The starting design is a 77-residue helical minibinder set against a putative pre-16S rRNA nuclease from Lewinellaceae, or possibly one domain of it. All structures and outcomes here come from computation, and none has been measured.

Target sequence: MRILAIDYGAKKCGIAVSDPLRIIATGLATVPTGQLLAWLERYLKEEQVGDLVIGESRHKDGTPNKIHSEIVGFERKFTKLYPAITLHRQDEFYTSQRAKQAMLDMGLGRKKRQEKARVDKIAATIILQDFMETLR

Starting design: SEELRRRIAEAVRKLAQYFRSGDFEGMRRVVRDSGLPKFWIFFFNLPPEEVRESFPEVREILSPEEIRRIKELFLNQ

Backbone model:
Amino acid sequence: MRILAIDYGAKKCGIAVSDPLRIIATGLATVPTGQLLAWLERYLKEEQVGDLVIGESRHKDGTPNKIHSEIVGFERKFTKLYPAITLHRQDEFYTSQRAKQAMLDMGLGRKKRQEKARVDKIAATIILQDFMETLR
Amino acid sequence: SEELRRRIAEAVRKLAQYFRSGDFEGMRRVVRDSGLPKFWIFFFNLPPEEVRESFPEVREILSPEEIRRIKELFLNQ
């Protein structure tokens, strides 16, 4: 069964998915945070998922830590709706910086490093890859 | 670095060989065991033409259609 990973943000959530054998991690979507549960409902009708990983994105503009309580609320709702899916919380700090650094390490050009949609996609994928490494 | 590029080229050659011979378990082993997690993140997340543009080692070995098919094989089992 697949693993889903969520880069949970105040305004947007990045979503990454594994293949059924859990070998690769790839970015799947970015959705408004308020639409995350509806998006997951549609996806889970079509795909078999065994694990959901929640990465908490740190606020960089000094916004109060209300995102944490929103994540807890989401987790409670999700667990009631999908008790067969194992929920994981993963500490993910600076995922945008880690995505940009990974691009630099691989020699990707500045234009690609600066594209926000690409950075967000890679950041969500990093959360999933980190989790998958714990399963080795 | 030049050593990293050599490791990527070796992994991509093995992946292409397994793909062209239909050996999906060999393909899985290459991705899992090559020790190149950052490279594979980009390989599987960028559009095929951008992968080839960013990694000459990929451009020299795999066509855009082959990359697309490899990604589909992994994702859709």
């Amino acid at each position: 069964m697949r693993i889903l990973a969520i880069d949970y943000g105040a305004k947007k959530c990045g979503i990454a998915v594994s293949d059924p054998l859990r070998i690769i991690a790839t970015g799947l979507a970015t959705v408004p945070t308020g639409q995350l549960l509806a998006w997951l409902e549609r996806y889970l009708k079509e795909e078999q998922v065994g694990d959901l990983v929640i990465g908490e994105s740190r606020h960089k503009d000094g916004t109060p830590n209300k995102i944490h309580s929103e994540i807890v609320g989401f987790e409670r709702k999700f667990t009631k709706l999908y008790p067969a899916i194992t929920l994981h919380r993963q500490d993910e700090f600076y995922t945008s910086q880690r995505a940009k650094q990974a691009m630099l390490d691989m020699g990707l050009g500045r234009k690609k490093r600066q594209e926000k949609a690409r950075v967000d996609k890679i950041a969500a994928t990093i959360i999933l890859q980190d989790f998958m490494e714990t399963l080795r | 670095s030049e050593e990293l590029r050599r490791r990527i080229a070796e992994a991509v050659r093995k992946l292409a060989q397994y793909f062209r011979s239909g050996d999906f378990e060999g393909m899985r082993r290459v991705v899992r065991d090559s020790g190149l997690p950052k490279f594979w993140i980009f390989f599987f997340n960028l559009p095929p033409e951008e992968v080839r543009e960013s990694f000459p080692e990929v451009r020299e070995i795999l066509s855009p259609e082959e990359i697309r098919r490899i990604k589909e094989l992994f994702l859709n089992q």

The binder's third helix lies across the site: Ile41 and Phe42 meet a largely nonpolar face that includes target Met106 and Ile122, while Asn45 hydrogen-bonds around target Thr26. Binder Arg28, Val31, Phe74 and Leu75 cover a target loop bearing Leu21, Ile23 and Ile24. The fourth helix faces target Lys112 and Arg118. Every substitution below is in the binder and is judged against the working design, the best so far.

Problem: Glu53, in the fourth helix, forms a salt bridge with target Lys112. What does Glu53Trp do?

Solution: Predicted affinity is about the same, and the starting design stays. Trp53 finds no lasting partner, which suggests that this salt bridge is dispensable.

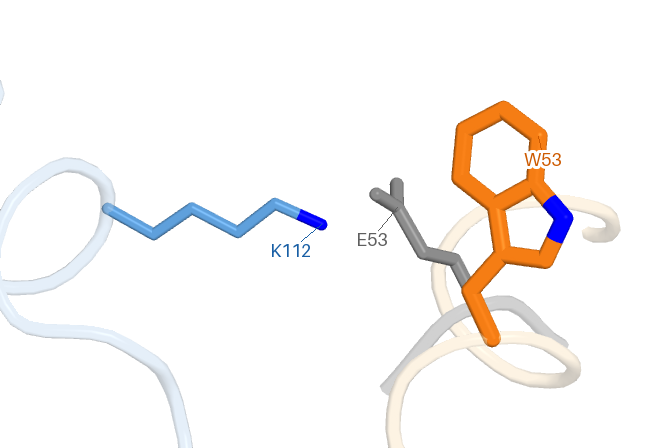
Glu53Trp near target Lys112, with the old side chain gray, the new one orange and target residues blue. Only one of the repeated predictions is pictured each time, with dashes for its possible hydrogen bonds; a bond that most other predictions lack is treated as absent in the text.

Problem: Arg32, in the second helix, only grazes target Ile23. How does Arg32Lys fare?

Solution: It scores level with the working design and is set aside. Lys32 rests against Ile23 and makes a backbone hydrogen bond with target Arg136, but one long, positive side chain seems as good as the other.

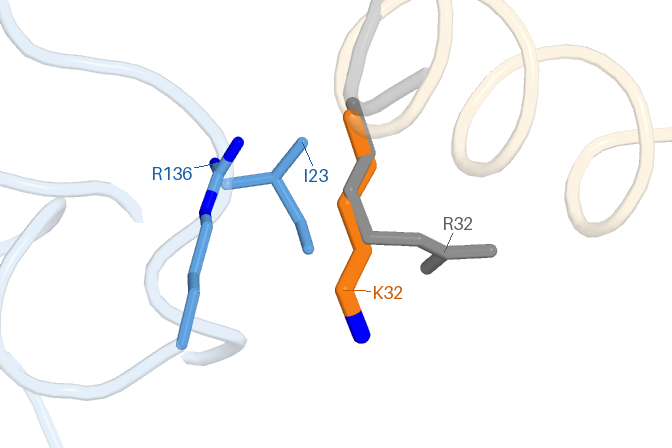
Arg32Lys with target Ile23 and Arg136.

Problem: Phe44 touches target Ile24 and makes a backbone hydrogen bond with target Thr26, while Phe74, in the sixth helix, covers target Ile23 and Ile24. What follows from Phe44Trp with Phe74Trp?

Solution: Predicted affinity is lower. Trp44 adds packing against Thr26, but Trp74 loses Ile23, and binder Asn45 gives up several hydrogen bonds. Two larger rings may crowd this patch, though neither can be blamed individually.

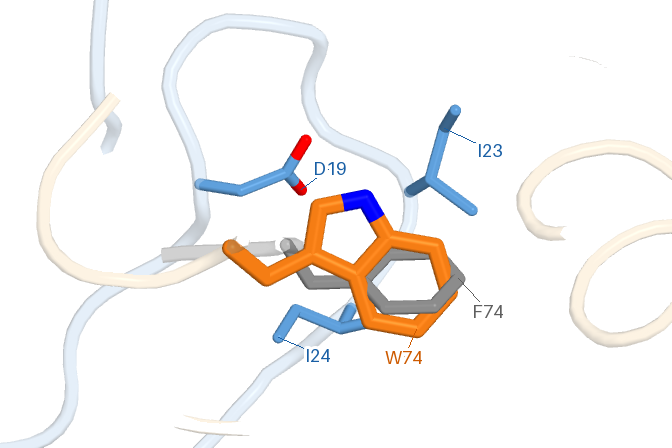
Phe74Trp with target Asp19, Ile23 and Ile24.

Problem: Gln77, at the binder's tail, lies against target Pro20 and Leu21. What if Gln77Tyr accompanies Phe44Tyr, beside target Ile24?

Solution: This design scores far below the working design. Tyr44 keeps the old contacts, and Tyr77 holds Pro20 but loses Leu21. So small a shift does not explain so large a drop.

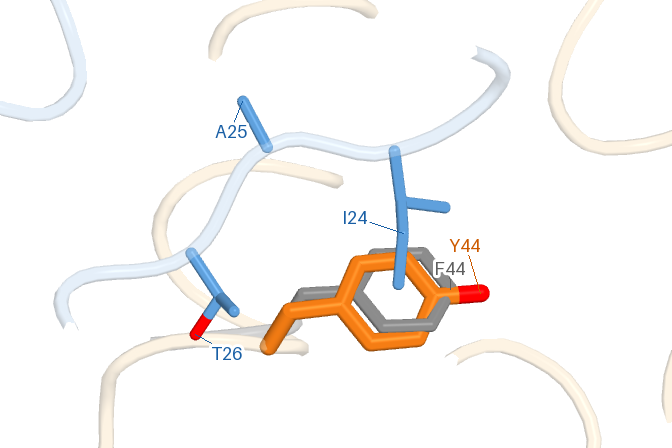
Phe44Tyr with target Ile24, Ala25 and Thr26.

Problem: Leu75, in the sixth helix, touches target Ile24 and Thr26 and makes a backbone hydrogen bond with target Arg2. How does Leu75Gln do together with Phe44Tyr?

Solution: The pair has lower predicted affinity. Gln75 merely brushes Arg2, and binder residues 44 and 45 lose hydrogen bonds to Thr26. A polar amide may cover Ile24 poorly, but Tyr44 could also be responsible.

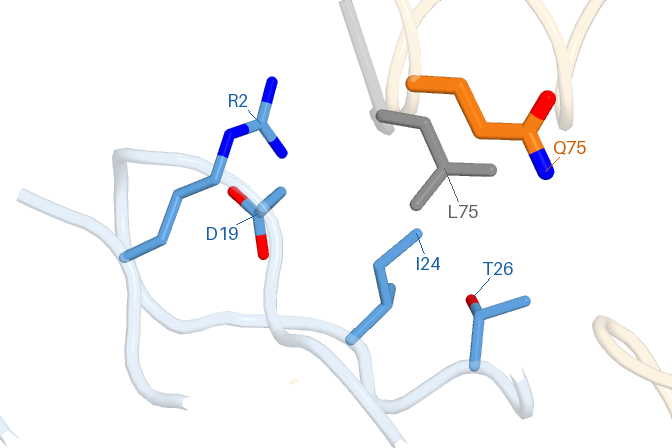
Leu75Gln with target Arg2, Asp19, Ile24 and Thr26.

Problem: Phe74 lays its ring over target Ile23 and Ile24. What happens with Phe74Lys?

Solution: The design scores below the working design. Lys74 leaves both isoleucines for target Thr26, which loses hydrogen bonds with binder Phe44 and Asn45. A charged chain is probably a poor cover for this greasy loop.

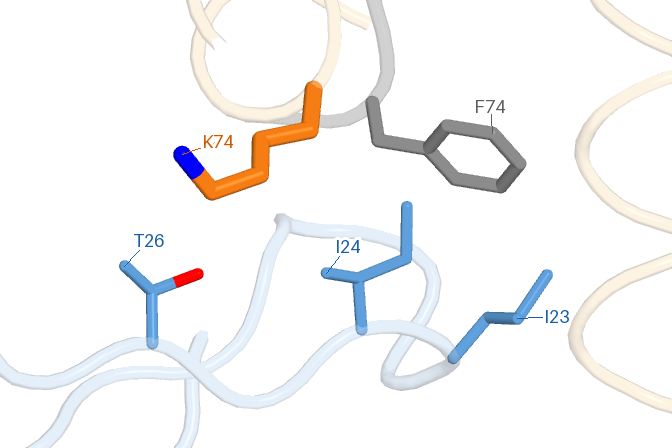
Phe74Lys with target Ile23, Ile24 and Thr26.

Problem: Leu75 sits against target Ile24 and Thr26, with a backbone bond to target Arg2. What does Leu75Met bring?

Solution: Predicted affinity is higher, and this becomes the working design. Met75 keeps Arg2 and Ile24 and reaches target Ser18 and Asp19, while binder Arg32 gains a backbone bond with target Arg136. A flexible, nonpolar chain may fit better here, even though binder Phe44 and Asn45 lose hydrogen bonds to Thr26.

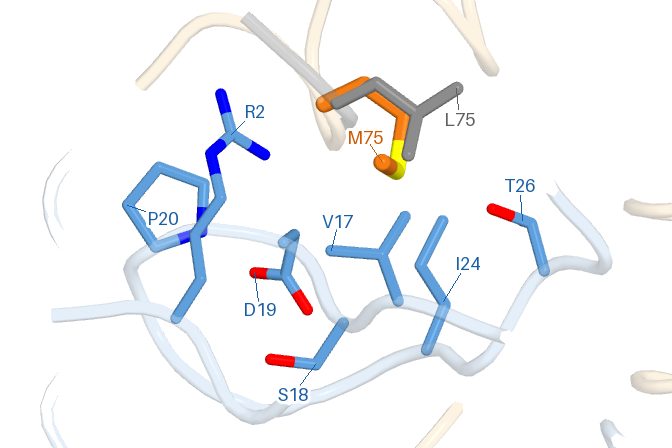
Leu75Met with target Arg2, Val17, Ser18, Asp19, Pro20, Ile24 and Thr26.

Problem: Phe44 now touches only target Ile24. What does Phe44Trp do by itself?

Solution: Predicted affinity hardly moves, so Phe44 stays. Trp44 restores the backbone bond with target Thr26, but binder Asn45 loses its bonds with target Ala25 and Lys121. The gain and losses may cancel.

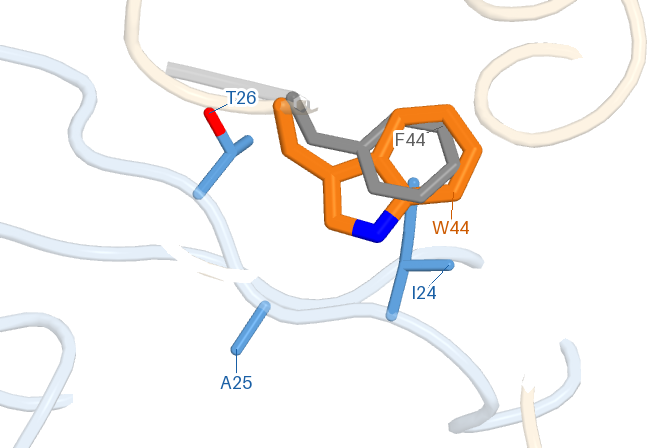
Phe44Trp with target Ile24, Ala25 and Thr26.

Problem: Leu4, in the first helix, lightly touches target Asp105 and Met106, and Phe44 rests on target Ile24. How do Leu4Gln and Phe44Leu fare together?

Solution: Predicted affinity is far lower. Gln4 has no stable contact, Leu44 keeps Ile24 and bonds with target Thr26, and binder Asn45 slips from target Ala25 and Lys121. Position 44 may need a large ring, but the two effects cannot be separated.

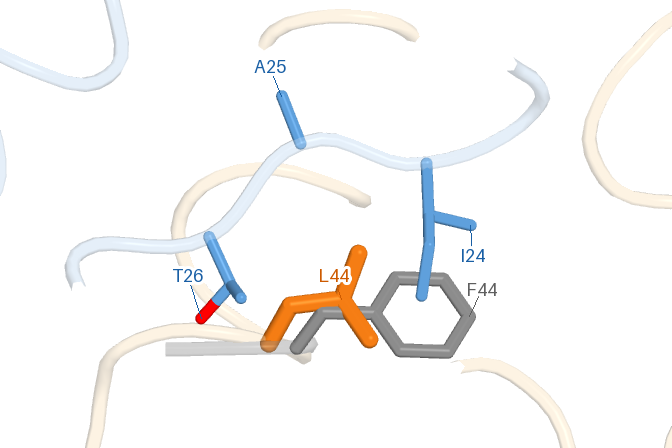
Phe44Leu with target Ile24, Ala25 and Thr26.

Problem: Val31, in the second helix, touches target Ile23. What comes of Val31Ile?

Solution: It scores about even and is not kept. Ile31 reaches target Ile24 as well, so there appears to be room for the extra carbon but little reward.

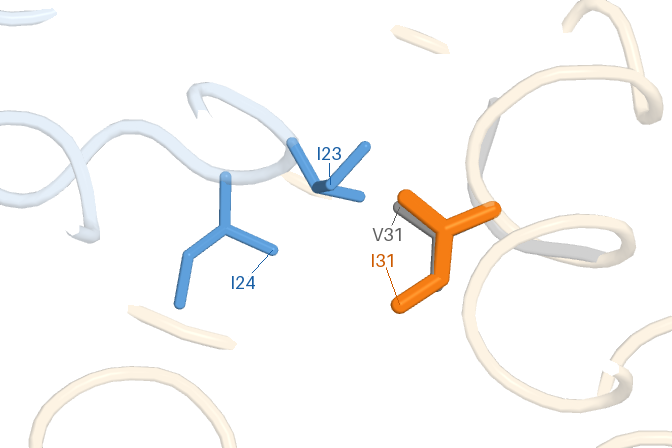
Val31Ile with target Ile23 and Ile24.

Problem: Ser54, in the fourth helix, touches target Leu108 and hydrogen-bonds to target Lys112, while Phe44 meets target Ile24. What do Phe44Trp and Ser54Asp do together?

Solution: The pair scores above the working design, and both substitutions are carried forward. Asp54 keeps Leu108 and forms a salt bridge with Lys112, as binder Glu50 now does too. Trp44 spans Ile24 and target Thr26. Since Trp44 alone made little difference, the added negative charge probably matters, whether by itself or in concert with the ring.

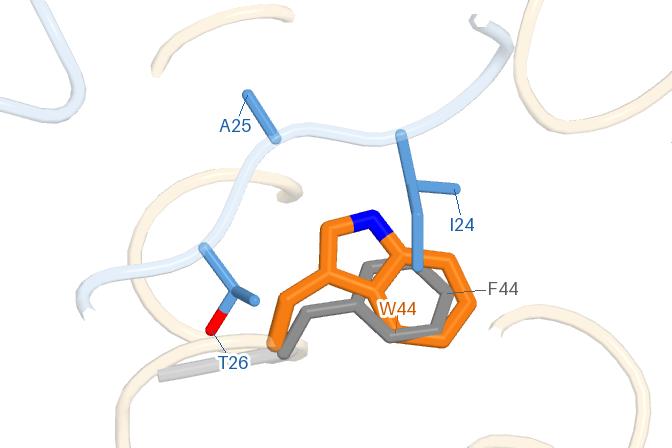
Phe44Trp with target Ile24, Ala25 and Thr26.

Problem: Glu50 forms salt bridges with target Lys112 and Arg118, and Phe24, in the second helix, skims target Leu21. What is the effect of Phe24Tyr with Glu50Arg?

Solution: Predicted affinity is lower. Tyr24 makes no steady contact, and Arg50 puts a positive charge close to Arg118. Trading attraction for repulsion is a plausible cause, though Tyr24 may contribute.

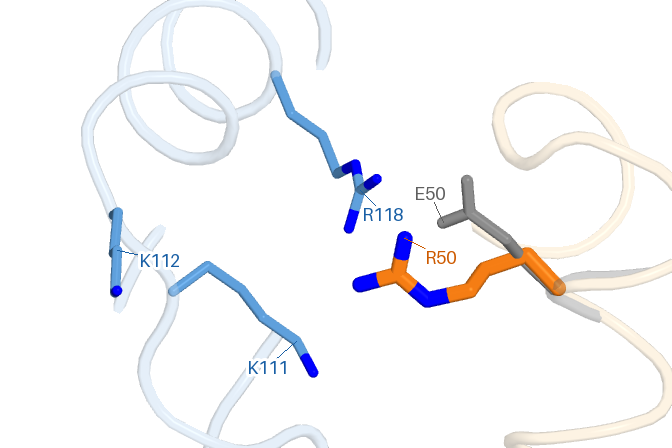
Glu50Arg with target Lys111, Lys112 and Arg118.

Problem: Glu50 pairs with both target Lys112 and Arg118. What about Glu50Ala alone?

Solution: This design scores below the working design. Ala50 reaches neither residue. Affinity is predicted to fall even without an opposing charge, so the acidic side chain itself appears valuable.

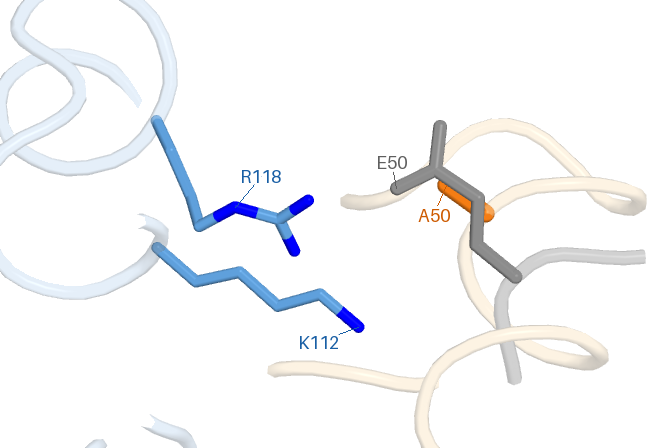
Glu50Ala with target Lys112 and Arg118.

Problem: In the third helix, Pro37 makes a backbone hydrogen bond with target Gln129, and Phe42 nestles among target Ala102, Met103, Met106, Leu108 and Ile122. How do Pro37Leu and Phe42Met fare?

Solution: Predicted affinity is essentially unchanged, and neither is kept. Leu37 touches target Glu133 instead, and Met42 retains every partner but Leu108. Methionine seems able to fill much of this nonpolar pocket, at least alongside Leu37.

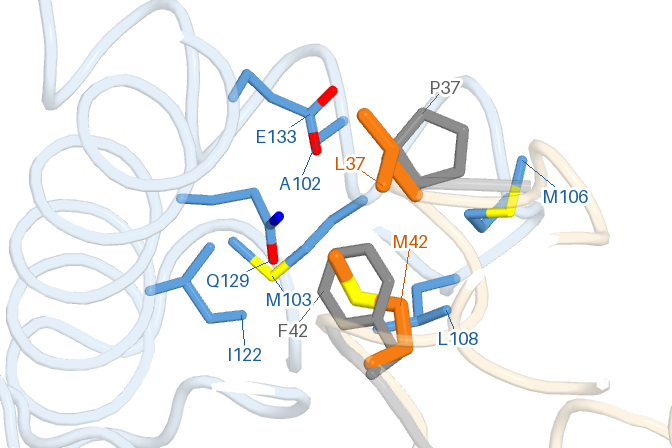
Phe42Met and Pro37Leu with target Ala102, Met103, Met106, Leu108, Ile122, Gln129 and Glu133.

Problem: Pro37 meets target Gln129 through a backbone bond. What does Pro37Asn change?

Solution: The design scores on a par with the working design, which stays. Asn37 leans on Gln129 and hydrogen-bonds to target Glu133, perhaps just exchanging one modest polar contact for another.

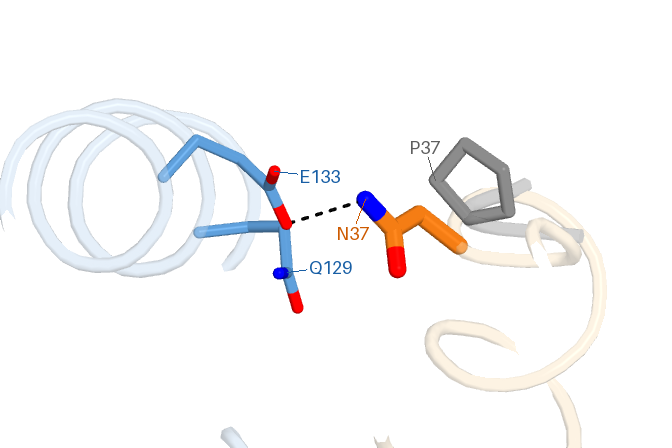
Pro37Asn with target Gln129 and Glu133.

Problem: Leu4 now rests against target Met106. How does Leu4His compare?

Solution: There is no clear change in predicted affinity, so Leu4 remains. His4 only grazes Met106, while binder Phe39 comes into contact with it and may make up the difference.

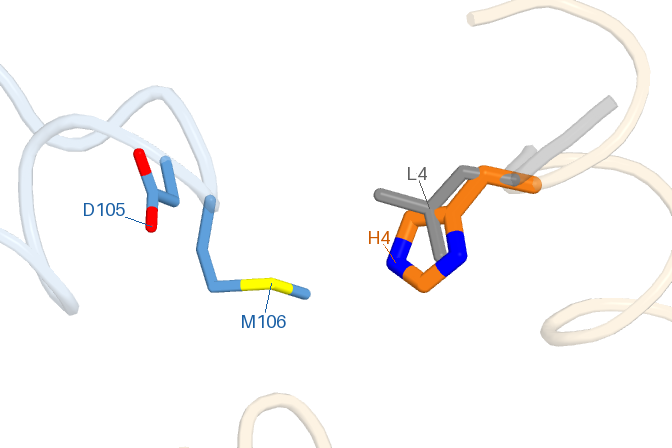
Leu4His with target Asp105 and Met106.

Problem: Glu53 by now only brushes target Lys112. What happens with Glu53Asp?

Solution: It scores about the same and is left behind. The shorter Asp53 has no lasting contact, probably a small matter when binder Glu50 and Asp54 already engage Lys112.

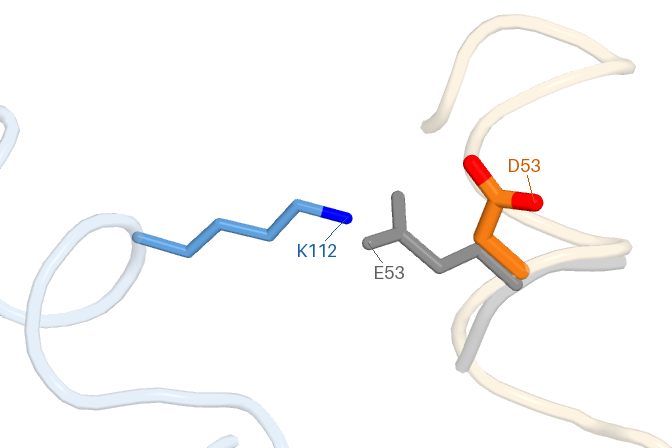
Glu53Asp near target Lys112.

Problem: Arg28, in the second helix, lies along target Leu21 and Ile23. What does Arg28Phe do?

Solution: Predicted affinity holds steady, and Arg28 stays. Phe28 touches the same residues, suggesting that arginine's hydrocarbon stem already supplies the packing a ring would.

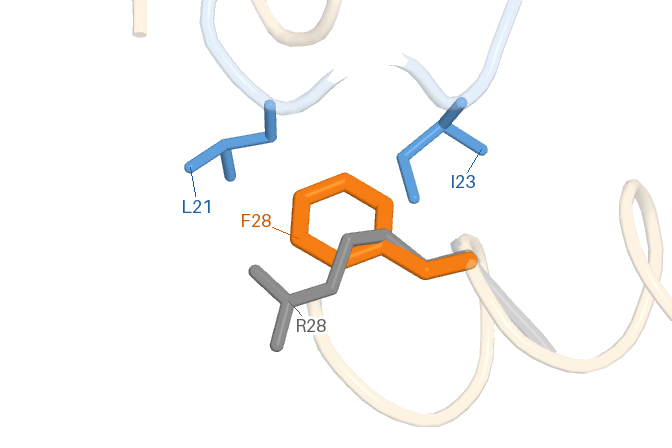
Arg28Phe with target Leu21 and Ile23.

Problem: Asp33, also in the second helix, makes glancing contact with target Arg136. How does Asp33Leu fare?

Solution: It scores level with the working design and is not adopted. Leu33 finds no regular partner, so this position seems to lie at the fringe of the interface.

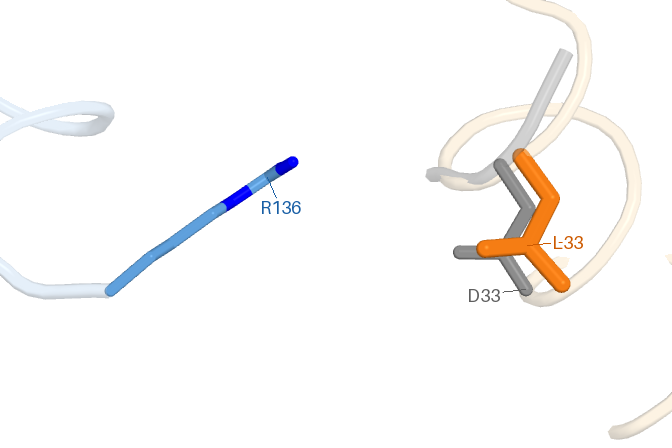
Asp33Leu near target Arg136.

The best design carries Phe44Trp, Ser54Asp and Leu75Met. Its predicted affinity is far higher than that of the starting design, and its interface is modelled with confidence.

Final design: SEELRRRIAEAVRKLAQYFRSGDFEGMRRVVRDSGLPKFWIFFWNLPPEEVREDFPEVREILSPEEIRRIKELFMNQ

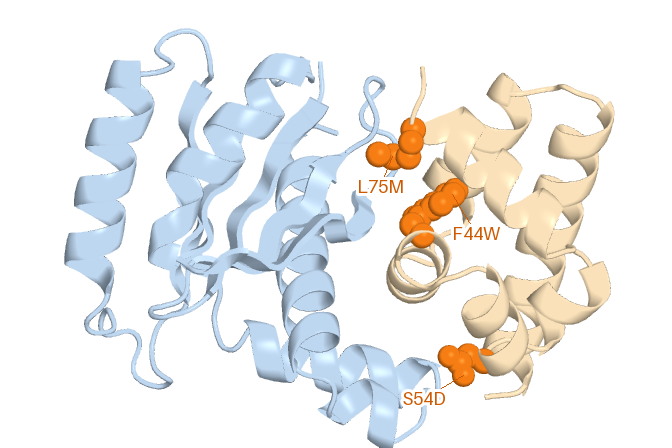
The final complex, with the target pale blue, the binder pale orange and the side chains that differ from the start as orange spheres.

The predictions favor a binder that combines nonpolar cover with well-placed negative charge. Binder Ile41 and a bulky nonpolar residue at 42 occupy the face around target Met106 and Ile122, with Asn45 hydrogen-bonding nearby, although 41 and 45 are never varied. Around target Ile23 and Ile24, the preferred side chains are phenylalanine at binder position 74, methionine at 75, and tryptophan or phenylalanine at 44. Opposite target Lys112 and Arg118, the predictions favor Glu50 and, in company with Trp44, Asp54.

They argue against lysine at 74 and against removing the acid at 50. Tyrosine or leucine at 44, tryptophan at 74, glutamine at 4 or 75, and tyrosine at 24 or 77 call for caution, though each appears only in a lower-scoring pair. Single substitutions at binder positions 4, 28, 31, 32, 33, 37 and 53 leave predicted affinity about the same, even when they add contacts.